Client: The target is the ATP-dependent Clp protease adaptor ClpS from a Bacteroidota bacterium.

Target sequence: MNADYINNPKMDEASSKRGGLNKFLILHNDDFHTFDYVVDALVEVCNHDSAQAEQCAYIAHYKGKCDIKKGRFDKLNVMKQELLEKELIVTIE

Starting nanobody: QVQLVESGGGSVQAGGSLRLSCAASGRVRRFLYMAWFRQAPGKERENVAVIDWFTGGPYYAESVKGRFTISRDNAKNTVYLQMNSLKPEDTAVYYCAASTAWGSDGRRLSDYQYWGQGTQVTVSS

Consultant: Every structure and binding effect here is a computer prediction, not a measurement.

Client: Numbering sequentially along each chain, the first mutant is L to R at position 32, in the binder's CDR1. The leucine rests against target F35 and H61.

Consultant: This is predicted to weaken binding, so the starting design stays. No reliable pose emerges, but a charged side chain probably suits that aromatic patch poorly.

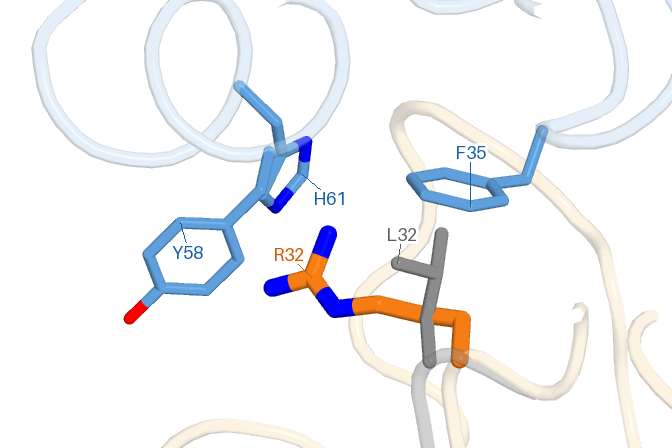
L to R at position 32, with the old side chain gray, the new one orange, and target F35, Y58 and H61 blue. Only one of the repeated predictions is pictured each time, with dashes for its possible hydrogen bonds; the text follows the consensus of the predictions, so the two can differ.

Client: What about F to W at position 31 with T to A at position 100, in CDR3? Binder F31 has no stable contact, while T100 makes a backbone-to-backbone hydrogen bond with target F35.

Consultant: The pair is predicted to bind better and becomes the best design so far. Binder A100 keeps that bond and adds contact with target T34, while W31 finds no lasting partner. Binder R29 gains salt bridges to target D36 and D40, plus a backbone hydrogen bond to D36. The loops may settle more favorably, though neither substitution can be credited alone.

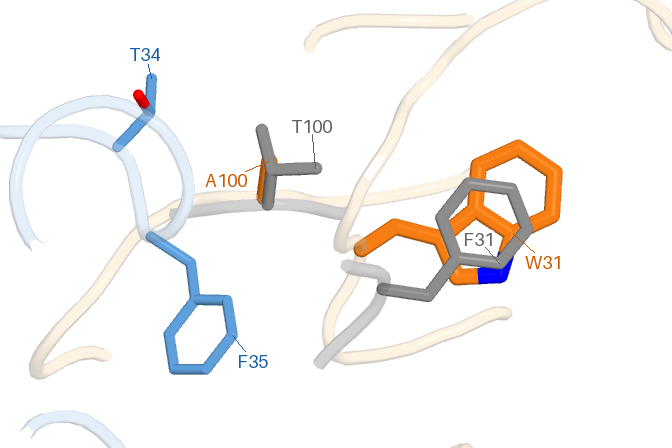
F to W at position 31 and T to A at position 100, with target T34 and F35.

Client: And G to S at position 57, a CDR2 glycine with no consistent target contact?

Consultant: Predicted binding is about the same, so glycine stays. Serine doesn't engage the target either, which likely explains it.

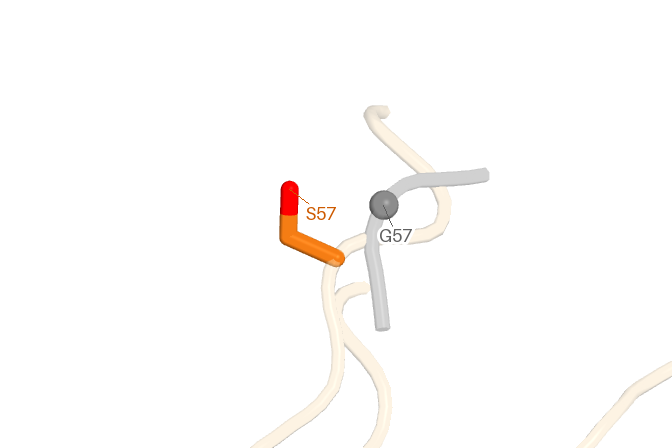
G to S at position 57, with no target residue near enough to show.

Client: How does T to L at position 55 fare? The threonine just grazes target Y62.

Consultant: It is predicted to bind worse and is dropped. Its placement is uncertain, so contacts offer no explanation. Leucine may fit poorly in this version of the loop.

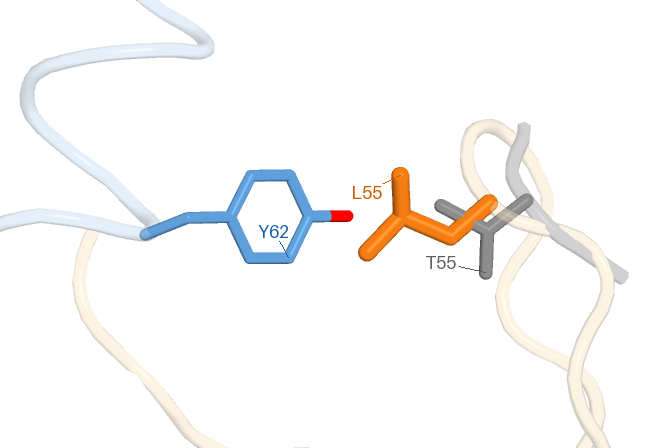
T to L at position 55, with target Y62.

Client: Take L to M at position 32, where leucine lies against target F35 and H61.

Consultant: Methionine is predicted to weaken binding, so leucine remains. It keeps both contacts and reaches target Y58, but binder R29 loses its backbone hydrogen bond to target D36. Ordering a more flexible side chain may cost more than the added contact returns.

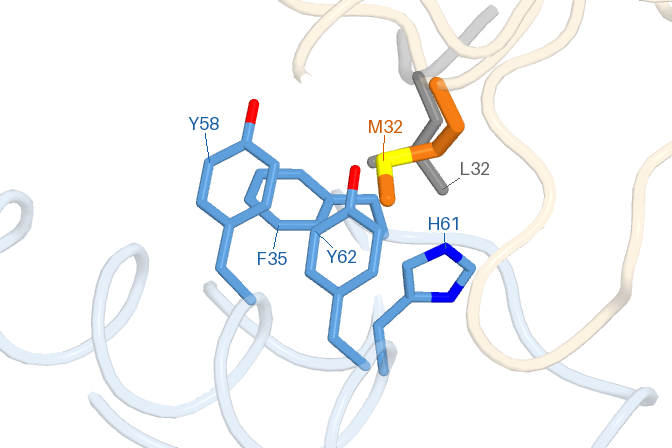
L to M at position 32, with target F35, Y58, H61 and Y62.

Client: What of Y to E at position 33? This CDR1 tyrosine both presses against target H61 and hydrogen-bonds to it.

Consultant: The mutant is predicted to bind far worse and is set aside. There is no dependable pose, but glutamate presumably cannot replace the ring's broad contact with the histidine.

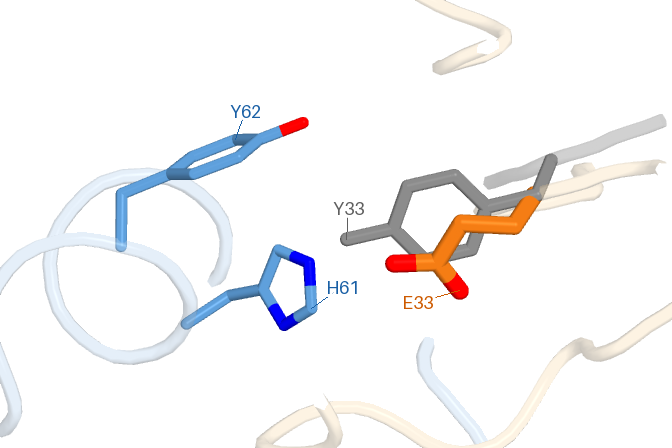
Y to E at position 33, with target H61 and Y62.

Client: Next is A to G at position 100. The alanine touches target T34 and bonds to the backbone of target F35.

Consultant: Little change in binding is predicted, and alanine stays. Glycine keeps the backbone bond but loses the T34 contact. Elsewhere, binder R30 and D52 gain hydrogen bonds to target S50 and Y58 respectively, while binder R29 loses its backbone bond to target D36 and D52 stops leaning on target Y62. The backbone seems to be what matters at position 100.

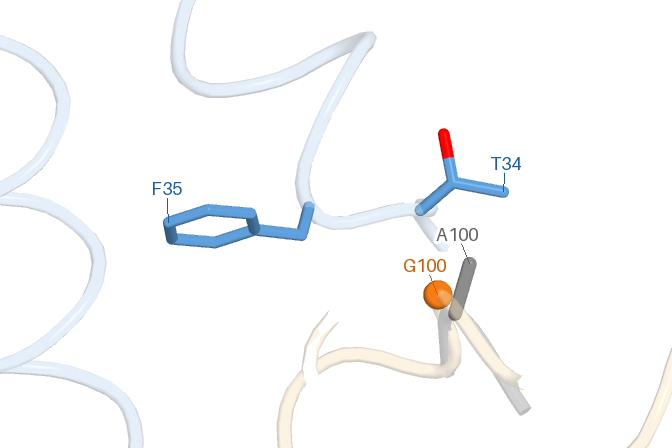
A to G at position 100, with target T34 and F35.

Client: And Y to K at position 33, replacing the ring and hydrogen bond at target H61?

Consultant: Lysine is predicted to weaken binding greatly, so tyrosine stays. The pose is unresolved, but with both charges faring badly, the missing ring is a likely common cause.

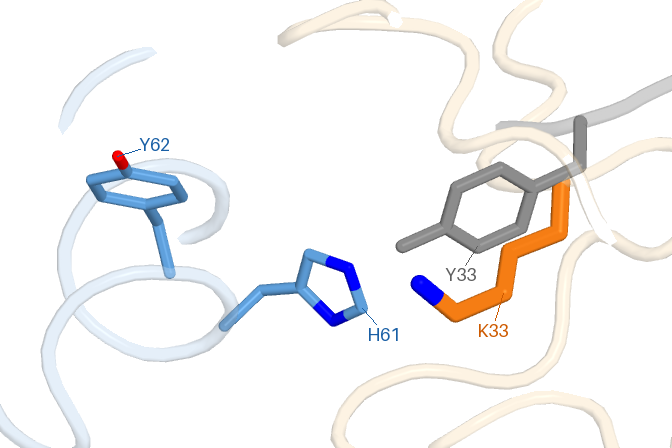
Y to K at position 33, with target H61 and Y62.

Client: What happens with S to Q at position 104? This CDR3 serine only brushes target H61.

Consultant: It is predicted to bind worse and isn't kept. Without a trustworthy pose, crowding by the longer side chain is only a guess.

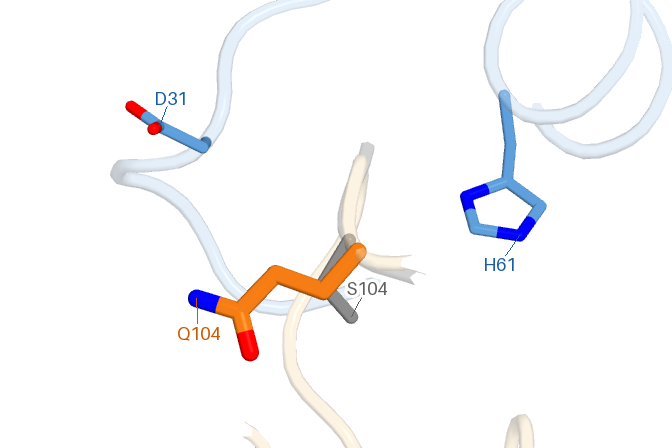
S to Q at position 104, with target D31 and H61.

Client: Consider G to R at position 103, where the glycine's backbone hydrogen-bonds to target H61.

Consultant: Predicted binding holds about level, so glycine remains. Arginine lies along target N29, D30 and D31, bonding to the N29 backbone and forming a salt bridge with D31, but the H61 bond disappears. Binder D52 also shifts from target Y62 to Y58. Gains and losses plausibly cancel.

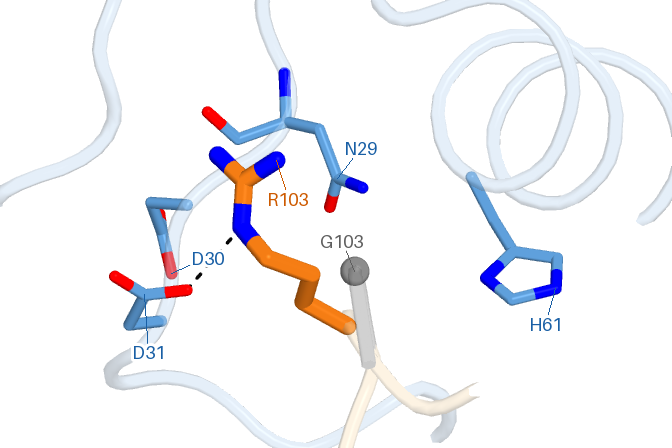
G to R at position 103, with target N29, D30, D31 and H61.

Client: How about F to V at position 54, in CDR2? The phenylalanine sits against target Y58.

Consultant: Valine is predicted to strengthen binding, making this the best design so far. It still meets Y58, while binder R29 loses its backbone bond to target D36, so the contacts don't explain the gain. Perhaps a compact hydrophobic group fits more easily.

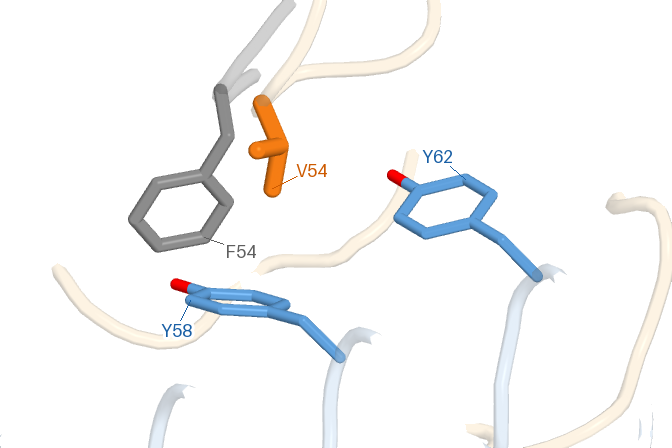
F to V at position 54, with target Y58 and Y62.

Client: Now Y to N at position 33 together with G to V at position 103. Both old residues hydrogen-bond to target H61, and the tyrosine also rests on it.

Consultant: This mutant is predicted to bind far worse, and neither substitution is kept. No convincing pose appears. Earlier results make the lost tyrosine a suspect, but valine's share cannot be separated.

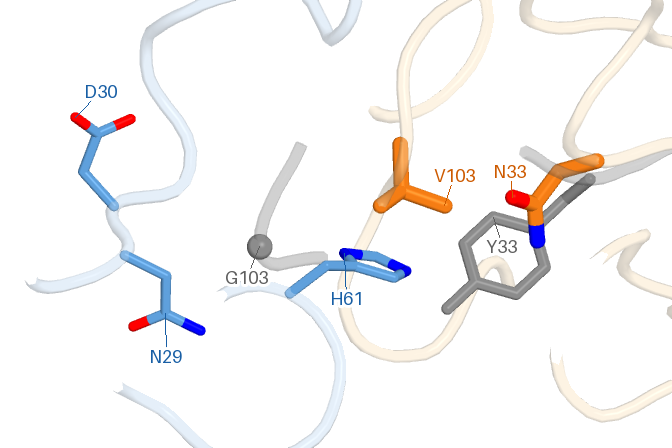
Y to N at position 33 and G to V at position 103, overlaid on the earlier pose with target N29, D30 and H61.

Client: What does A to L at position 101 do? This CDR3 alanine lightly touches target H33 and H61.

Consultant: It is predicted to strengthen binding and joins the best design so far. Leucine settles against target D31 and F32, and neighboring binder W102 adds contacts with target H28 and A57. The larger hydrophobic side chain probably covers surface that alanine cannot reach, and may help seat the tryptophan.

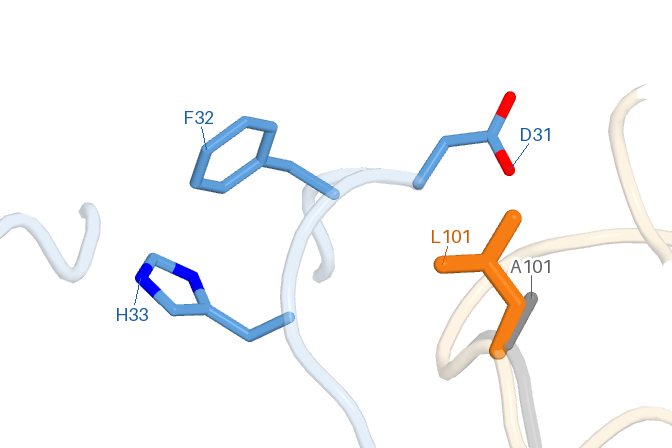
A to L at position 101, with target D31, F32 and H33.

Client: Then W to H at position 102. The tryptophan contacts target L27, H28, N29, D30, F35, V38, A57, A60 and H61, and hydrogen-bonds to the backbones of target H33 and A57.

Consultant: Histidine is predicted to weaken binding sharply, so tryptophan stays. The mutant cannot be placed reliably. A smaller, more polar ring likely leaves much of this pocket empty.

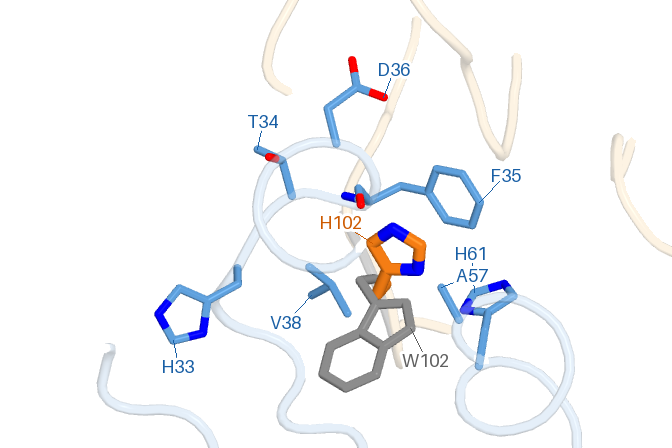
W to H at position 102, overlaid on the earlier pose with target residues including H33, F35, V38, A57 and H61.

Client: What about L to V at position 32 with R to K at position 108? The leucine meets target F35 and H61, and the CDR3 arginine forms a salt bridge with target D31.

Consultant: The combination is predicted to bind far worse and is discarded. Valine scarcely reaches either ring, and lysine holds no stable contact. Binder L101 also loses target D31, and binder G103 its bond to target H61, though binder R30 gains contacts with target D36 and V39. Both replacements may be too short, but their separate effects are unknown.

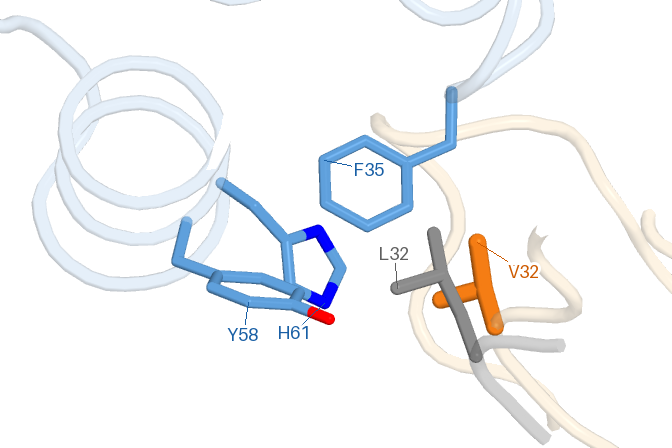
L to V at position 32, with target F35, Y58 and H61.

Client: And R to G at position 30? This CDR1 arginine lies against target F35 and forms a salt bridge with target E54.

Consultant: The mutant is predicted to bind better and becomes the best design so far. Glycine only skims target F35 and D36, while binder T55 now rests on target Y62. An exposed salt bridge can be worth little, and a more flexible loop may let the binder sit better.

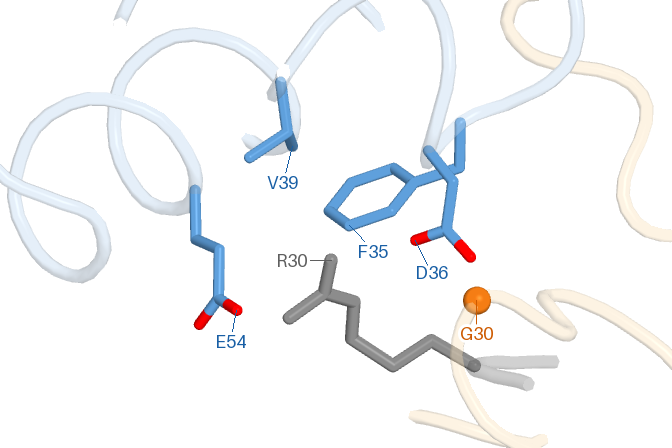
R to G at position 30, with target F35, D36, V39 and E54.

Client: How does Y to F at position 33 fare, given tyrosine's ring contact and hydrogen bond with target H61?

Consultant: It is predicted to weaken binding, so tyrosine is retained. Phenylalanine preserves the ring contact but lacks the hydrogen bond, suggesting that the hydroxyl itself contributes.

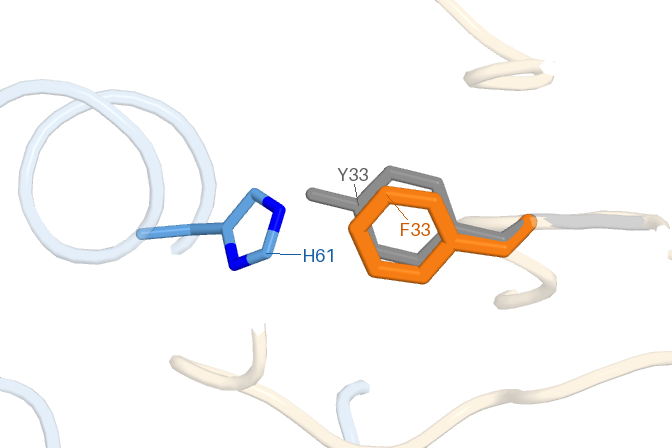
Y to F at position 33, with target H61.

Client: What about T to L at position 55 in the current design, where threonine rests on target Y62?

Consultant: Predicted binding is essentially unchanged, and threonine stays. Leucine makes the same contact. Since this substitution is unfavorable in the earlier design, the intervening changes at binder positions 30, 54 and 101 may alter the room available.

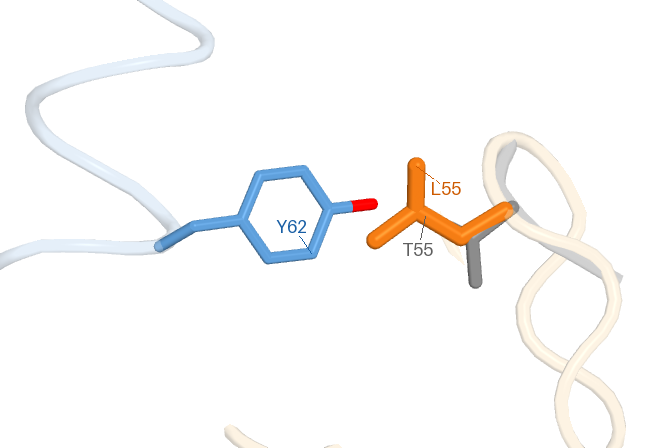
T to L at position 55, beside target Y62.

Client: And R to N at position 29, where arginine forms a salt bridge with target D36?

Consultant: The mutant is predicted to bind about equally well, so arginine remains. Asparagine hardly contacts D36, which suggests the bridge adds little here.

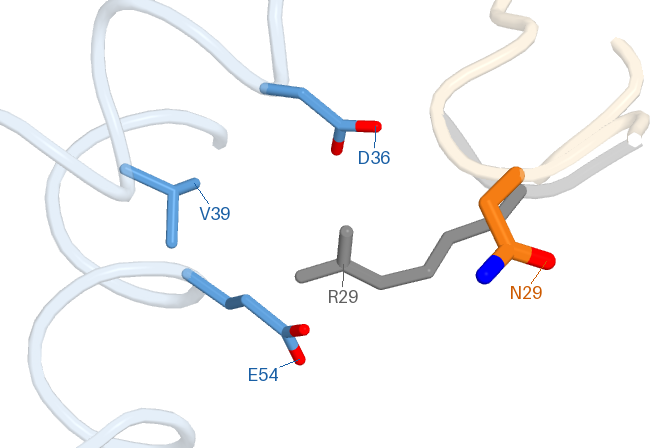
R to N at position 29, with target D36, V39 and E54.

Client: Which design is best overall?

Consultant: It carries R to G at position 30, F to W at position 31, F to V at position 54, T to A at position 100 and A to L at position 101. It is predicted to bind far better than the start, with a confidently modelled interface.

Its sequence is: QVQLVESGGGSVQAGGSLRLSCAASGRVRGWLYMAWFRQAPGKERENVAVIDWVTGGPYYAESVKGRFTISRDNAKNTVYLQMNSLKPEDTAVYYCAASALWGSDGRRLSDYQYWGQGTQVTVSS

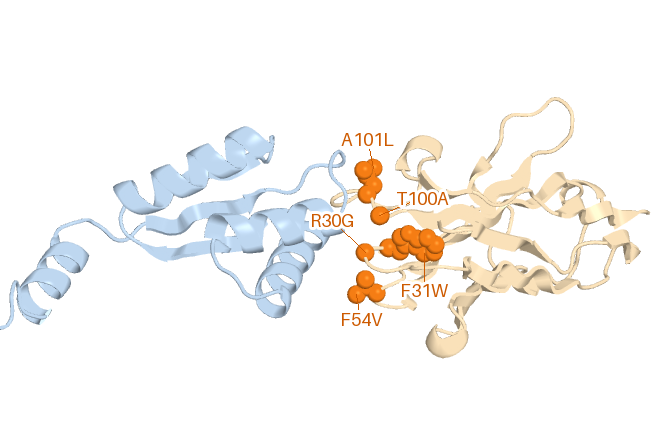
The whole complex, with the target pale blue, the binder pale orange and side chains that differ from the start as orange spheres.

Client: What does this target want from a binder?

Consultant: The predictions favor two aromatic anchors. Binder W102 fills the pocket lined by target L27, F35, V38, A57 and A60, and binder Y33 offers target H61 both a ring and a hydroxyl. Around them, hydrophobic side chains of suitable shape do best: leucine at 32 against target F35, Y58 and H61, valine at 54 against target Y58, and leucine at 101 against target D31 and F32.

Alanine or glycine serves at binder position 100, whose backbone bonds to target F35, and glycine is preferred to arginine at 30. Binder G103 bonds to target H61, though arginine is tolerated there. Binder D52 and R108 meet target Y62 and D31 respectively, but neither is tested alone.

The predictions argue against replacing either anchor, putting arginine or methionine at 32, shortening 32 and 108 together, or placing glutamine at 104. Despite the target's acidic residues, they favor a snug fit around its pocket and aromatic rings over extra salt bridges.